The target was a DUF192 domain-containing protein from Rhodobacterales, and the binder was a 75-residue miniprotein. All structures and changes in binding described here were computed, not measured.

Target sequence: MAGLIGPRRMAASAVVALVAFAGPAAAPAASGACPTDRIDIALEGGADRVRVAAFAVEIADTPEERAQGLMNRTDLAQDAGMLFVFERPRPVAFWMKDTPLSLDMLFFGPDGRLCGLVERAEPYTLDPRHSDCDTLAVLEIHGGLAERLGIGLGARARHAAFGDEGAAWPCSVARPPEAG

Starting binder sequence: GAYLPNLDEEPKDPKSKKVVKLAKEEVGKFDVKKNMEKSAKKMKKIFEKKGINVEKDPALGTLFYAAALKEAAER

The site on the target comprised a helical stretch (P63, E64 and R66 to Q68), the following loop (G69 to M71), and a second loop contributing R90 and V92 to T99. Strand residues F84, F86, L103 and E140 and loop residues L126 and P128 completed it. The starting binder met this surface with its N-terminal loop and parts of helices 2 and 3.

## Step 1: G1Q and A2G

The binder's first two residues were edited together. G1 had hydrogen-bonded through its backbone to target L70, T99 and E140, while A2 had rested against target A67 and M71 and bonded to the W95 backbone. Evaluated against the target, the variant showed a predicted loss in affinity and was dropped. It could not be placed reliably on the target, and the effects of the two edits could not be separated.

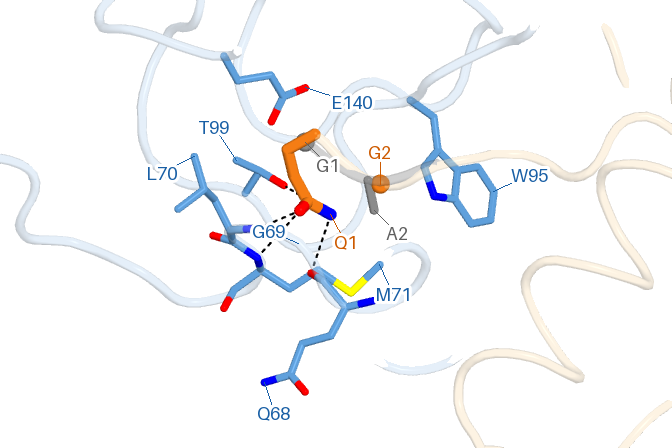
Binder edits G1Q and A2G with target L70, M71, W95, T99 and E140, with old side chains in gray, new ones in orange and target residues in blue. Each close-up shows one of several predicted models, with close polar atoms joined by dashes; a bond that most other predictions lack is treated as absent in the text.

## Step 2: G1Y

Binder G1, whose backbone bonded to target L70, T99 and E140, was replaced by tyrosine. With G1Y, predicted binding came out weaker than for the starting design, so glycine stayed. The new contacts were uncertain, but a bulky ring may have kept the terminal backbone from reaching its partners.

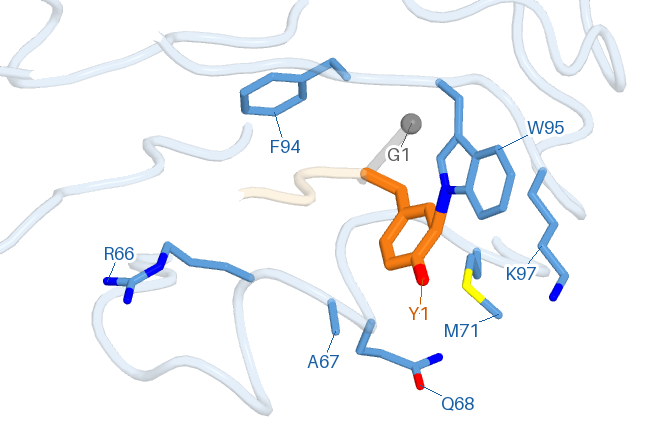
Binder edit G1Y with target R66, M71, F94, W95 and K97.

## Step 3: P58A

P58, in binder helix 3, had grazed target E64, A67 and Q68 and was changed to alanine. The mutant was classified as neutral for predicted affinity and was not kept. Alanine still brushed target A67 and Q68, suggesting that one marginal contact had simply replaced another.

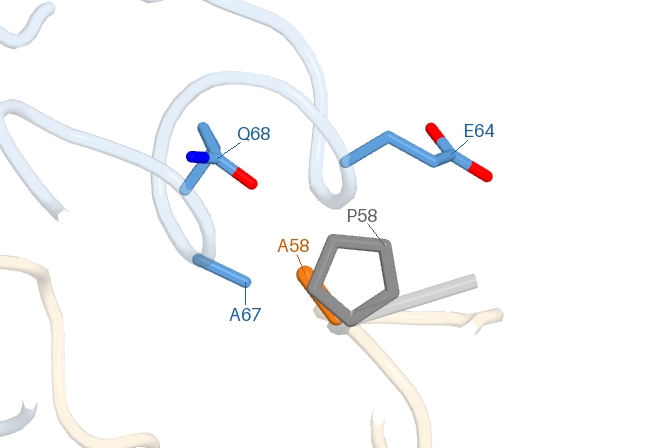
Binder edit P58A with target E64, A67 and Q68.

## Step 4: E9D

Binder loop residue E9, which had no lasting contact with the target, was shortened to aspartate. The variant's modelled grip was no tighter or looser than before, and glutamate was retained. The bound arrangement was uncertain, although a neutral result was consistent with preserving the charge of a largely unengaged residue.

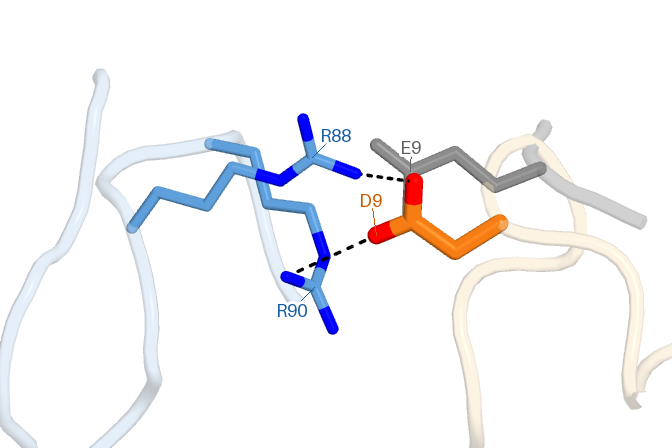
Binder edit E9D with target R88 and R90.

## Step 5: G61D

The G61D variant placed aspartate at a position in binder helix 3 that had made no steady contact. It was predicted to be the stronger binder and became the best design so far. D61 formed a salt bridge with target K97, a lysine already touched by binder Y65. The gain probably came from offering this positive charge a partner, which glycine could not do.

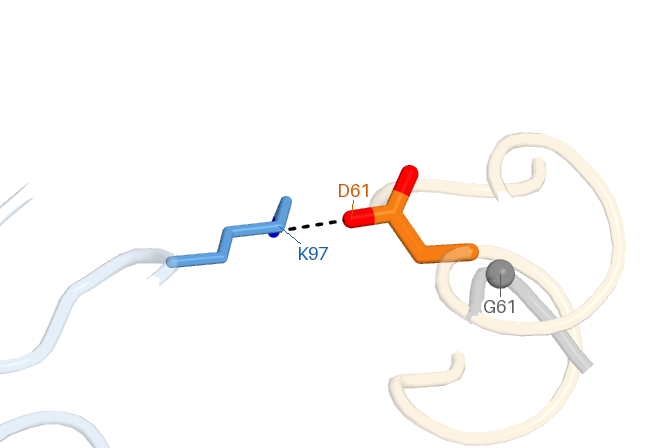
Binder edit G61D with target K97.

## Step 6: G1R

Arginine replaced binder G1, whose backbone now bonded to target L70 and E140. Against the target, this variant showed a large computed loss in affinity and was discarded. No dependable bound structure emerged. Although arginine could in principle pair with target E140, its long side chain probably could not be accommodated where the glycine sat.

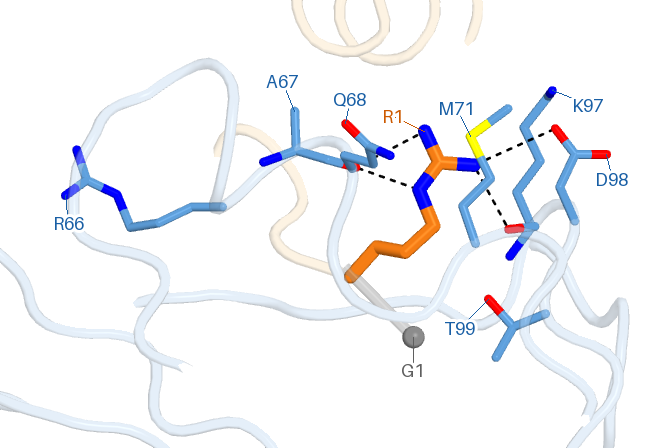
Binder edit G1R with target R66, M71, K97, D98 and T99.

## Step 7: G1Q

Glutamine was tested alone in place of binder G1, the backbone partner of target L70 and E140. With G1Q, predicted binding came out far weaker than for the best design so far, and the edit was rejected. The binder's placement was unresolved. Because glutamine is uncharged, the result pointed to size, or the loss of glycine's backbone freedom, more than to charge.

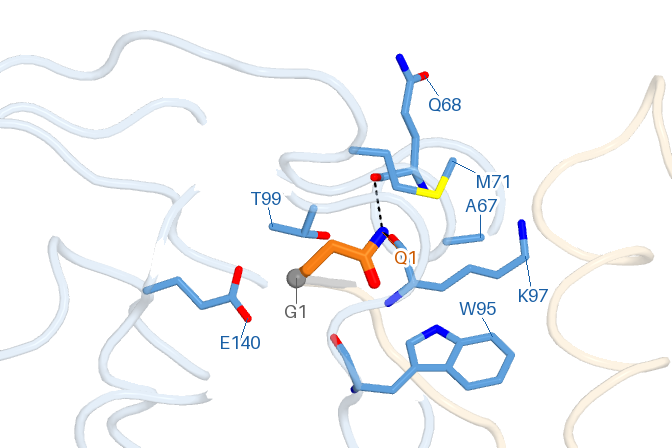
Binder edit G1Q with target M71, W95, T99 and E140.

## Step 8: G1H and E9Q

Histidine replaced binder G1, which bonded to target L70 and E140, and glutamine replaced binder E9, which in the current model formed a salt bridge with target R88. The double mutant was classified as strongly reducing predicted affinity and was set aside. Its contacts could not be assigned with confidence. The loss resembled those of the other G1 variants, but removal of the charge at position 9 may also have contributed.

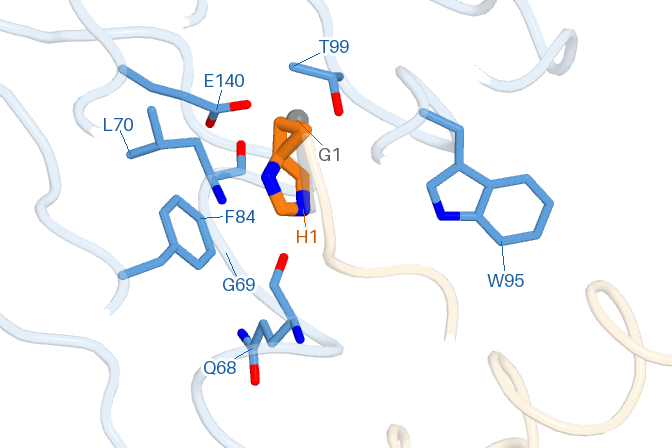
Binder edit G1H with target L70, F84, W95, T99 and E140.

## Step 9: A59V

A59, in binder helix 3, had only skimmed target A67 and was enlarged to valine. The variant's predicted grip was tighter than before, and A59V was carried forward alongside G61D. V59 settled against target P63 and E64, and neighboring binder P58 also came to rest on E64. The branched side chain appeared to fill a gap between the binder and target helices that a methyl group had left open.

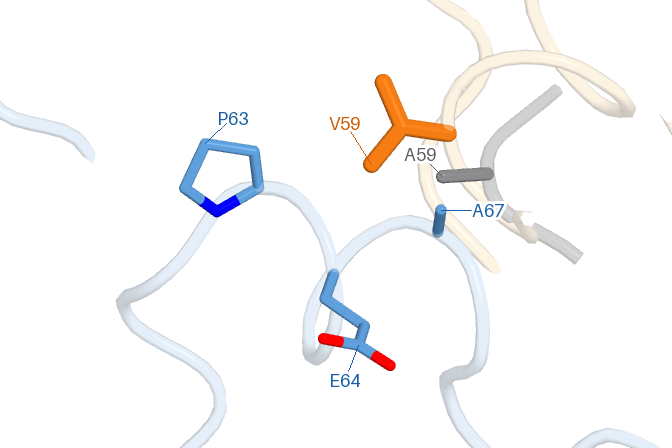
Binder edit A59V with target P63, E64 and A67.

## Step 10: A2L

The A2L variant enlarged a binder residue that lay against target M71 and shared a backbone hydrogen bond with target W95. It was predicted to be much the weaker binder, so alanine was kept. No trustworthy complex was obtained. Leucine would suit methionine chemically, so the likelier problem was a lack of room where the two backbones met.

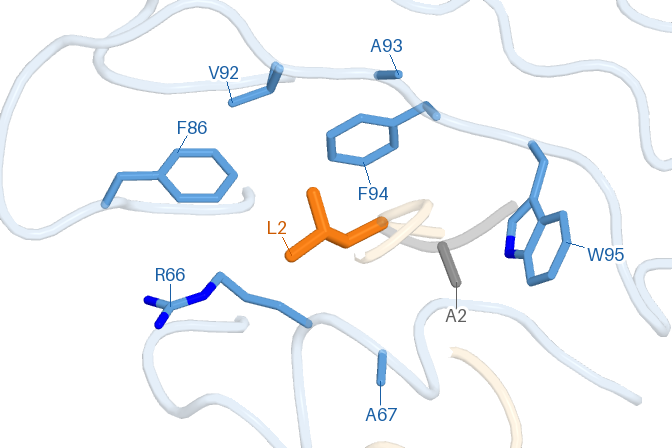
Binder edit A2L with target R66, A67, F86, F94 and W95.

## Step 11: Y3Q and P58H

Binder Y3 became glutamine and P58 became histidine. Y3 had lain against target R66, F86, V92 and F94, with hydrogen bonds to R90 and the R66 backbone; P58 had contacted target E64. Evaluated against the target, the pair gave a predicted loss in affinity and was not retained.

Q3 kept the backbone bond and added a hydrogen bond to target R66, but lost V92 and R90. H58 bonded to the target A67 backbone and touched A67 and M71. Binder A2 also gained contact with A67, while V59 parted from target P63 and E64. Either removing an aromatic ring from a hydrophobic patch or disturbing the helix contact could have explained the loss.

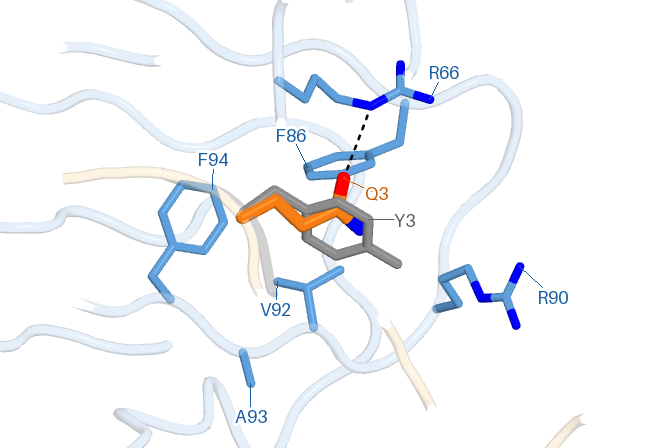
Binder edit Y3Q with target R66, F86, R90, V92 and F94.

## Step 12: A68I and E71F

A68 and E71, both in binder helix 3 and neither in sustained contact with the target, became isoleucine and phenylalanine. With both edits, computed binding came out stronger than for the best design so far, and both were kept. Neither new side chain engaged the target, and binder P58 lost its packing against target E64, so the contacts did not explain the gain. An effect on the binder's own fold was possible.

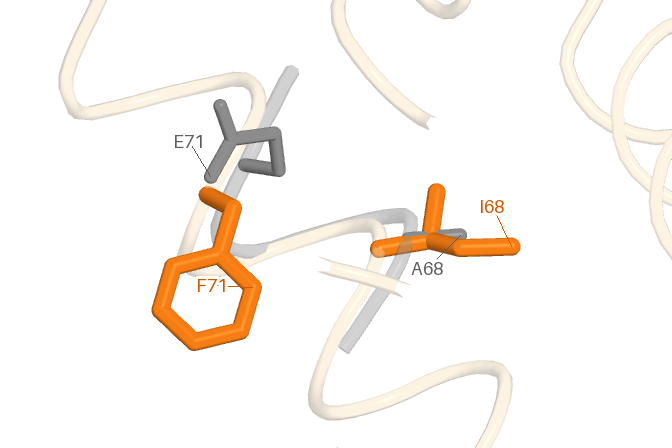
Binder edits A68I and E71F, with no target residue close enough to be drawn.

## Step 13: E37L and T62S

E37, in binder helix 2, had leaned on target L126 and became leucine; T62, in helix 3, had lightly touched target A67 and W95 and became serine. The mutant was classified as enhancing predicted affinity, and both edits were carried forward. Each residue kept the same partners. Leucine may have suited the nonpolar L126 better than a charged glutamate did, but neither edit was tested alone, so the gain belonged to the pair.

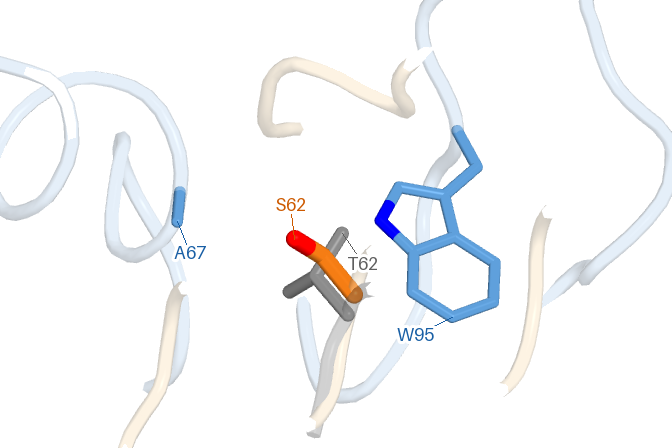
Binder edit T62S with target A67 and W95.

## Step 14: G1S and L37F

Serine replaced binder G1, then bonded to target L70, T99 and E140, and phenylalanine replaced binder L37, which sat against target L126. The variant's modelled grip was looser than before, and neither edit was kept.

S1 preserved the backbone bonds to target L70 and E140, added a further bond to E140 and touched M96, but lost T99. F37 remained on target L126, and binder A2 gained contact with target A67. Even a small side chain may have strained the terminus, although the larger ring at position 37 could also have been responsible.

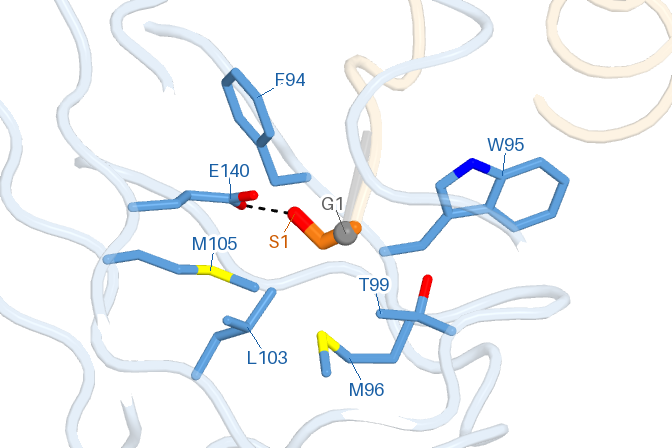
Binder edit G1S with target M96, T99, L103 and E140.

## Step 15: A2V and D61Q

Binder A2, which contacted target M71 and the W95 backbone, became valine, and binder D61, the salt-bridge partner of target K97, became glutamine. This variant was predicted to be by far the weaker binder and was discarded. Its position on the target could not be established. Crowding at position 2, as suspected for leucine, and removal of the charge facing K97 were both plausible causes.

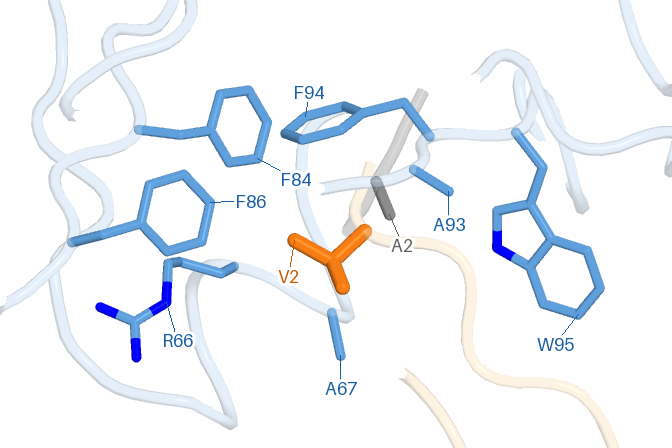
Binder edit A2V with target R66, A67, F86, F94 and W95.

## Step 16: E9G

Binder E9, by now only brushing target R88, was reduced to glycine. Against the target, the variant showed essentially no change in predicted affinity and was not adopted. G9 made no persistent contact. Together with E9D, this suggested that the glutamate's intermittent pairing with arginine contributed little.

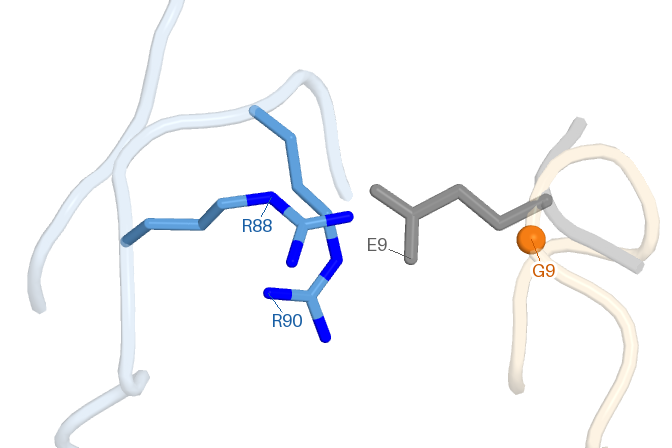
Binder edit E9G with target R88 and R90.

## Step 17: L4Y

Tyrosine replaced binder L4, which had bonded to the target A93 backbone and nestled against A93, W95 and P128. With L4Y, predicted binding came out stronger than for the best design so far, and the edit was kept.

Y4 preserved those contacts and also reached target F94. Elsewhere, binder P58 regained target E64, and binder L69 took over from M36 and L37 against target L126. The broad ring probably covered this aromatic and proline-lined surface more fully than leucine had, though the shifted helix contacts may have helped.

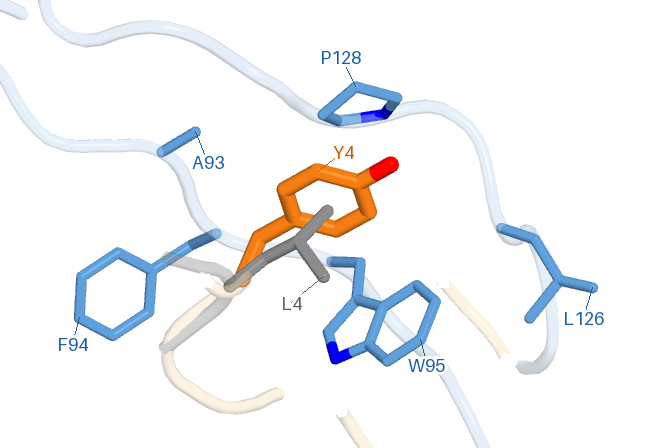
Binder edit L4Y with target A93, F94, W95, L126 and P128.

## Final design

The best design overall came from step 17 and carried L4Y, E37L, A59V, G61D, T62S, A68I and E71F. It was predicted to bind far more strongly than the starting design, and its interface was modelled with confidence.

Final binder sequence: GAYYPNLDEEPKDPKSKKVVKLAKEEVGKFDVKKNMLKSAKKMKKIFEKKGINVEKDPVLDSLFYAAILKFAAER

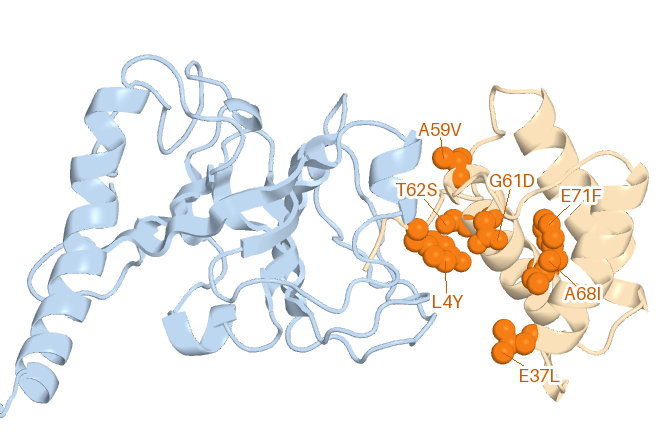
The whole final complex, with the target in pale blue, the binder in pale orange and side chains that differ from the start as orange spheres.

## What the predictions favored

The predictions favored a binder anchored by its first four residues, whose backbone hydrogen-bonded to target L70, W95, R66 and A93, respectively. Glycine was preferred at position 1 and alanine at position 2, probably because this close approach left little room. Aromatic side chains suited the next two positions: tyrosine at 3 against target R66, F86, V92 and F94, and tyrosine at 4 against target F94, W95 and P128. The evidence for position 3 came only from a paired edit.

Along binder helix 3, the models favored valine at 59 against target P63 and E64, and an acidic residue at 61 facing target K97. Binder Y65, A66 and L69 covered target W95, K97 and L126 between them, but were never varied. A68I with E71F, and E37L with T62S, were supported only as pairs, while the single edits at binder positions 9 and 58 made little difference.

The clearest thing to avoid was added bulk at binder positions 1 and 2, since every variant that enlarged either residue had lower predicted affinity, whether the new side chain was polar, charged or hydrophobic.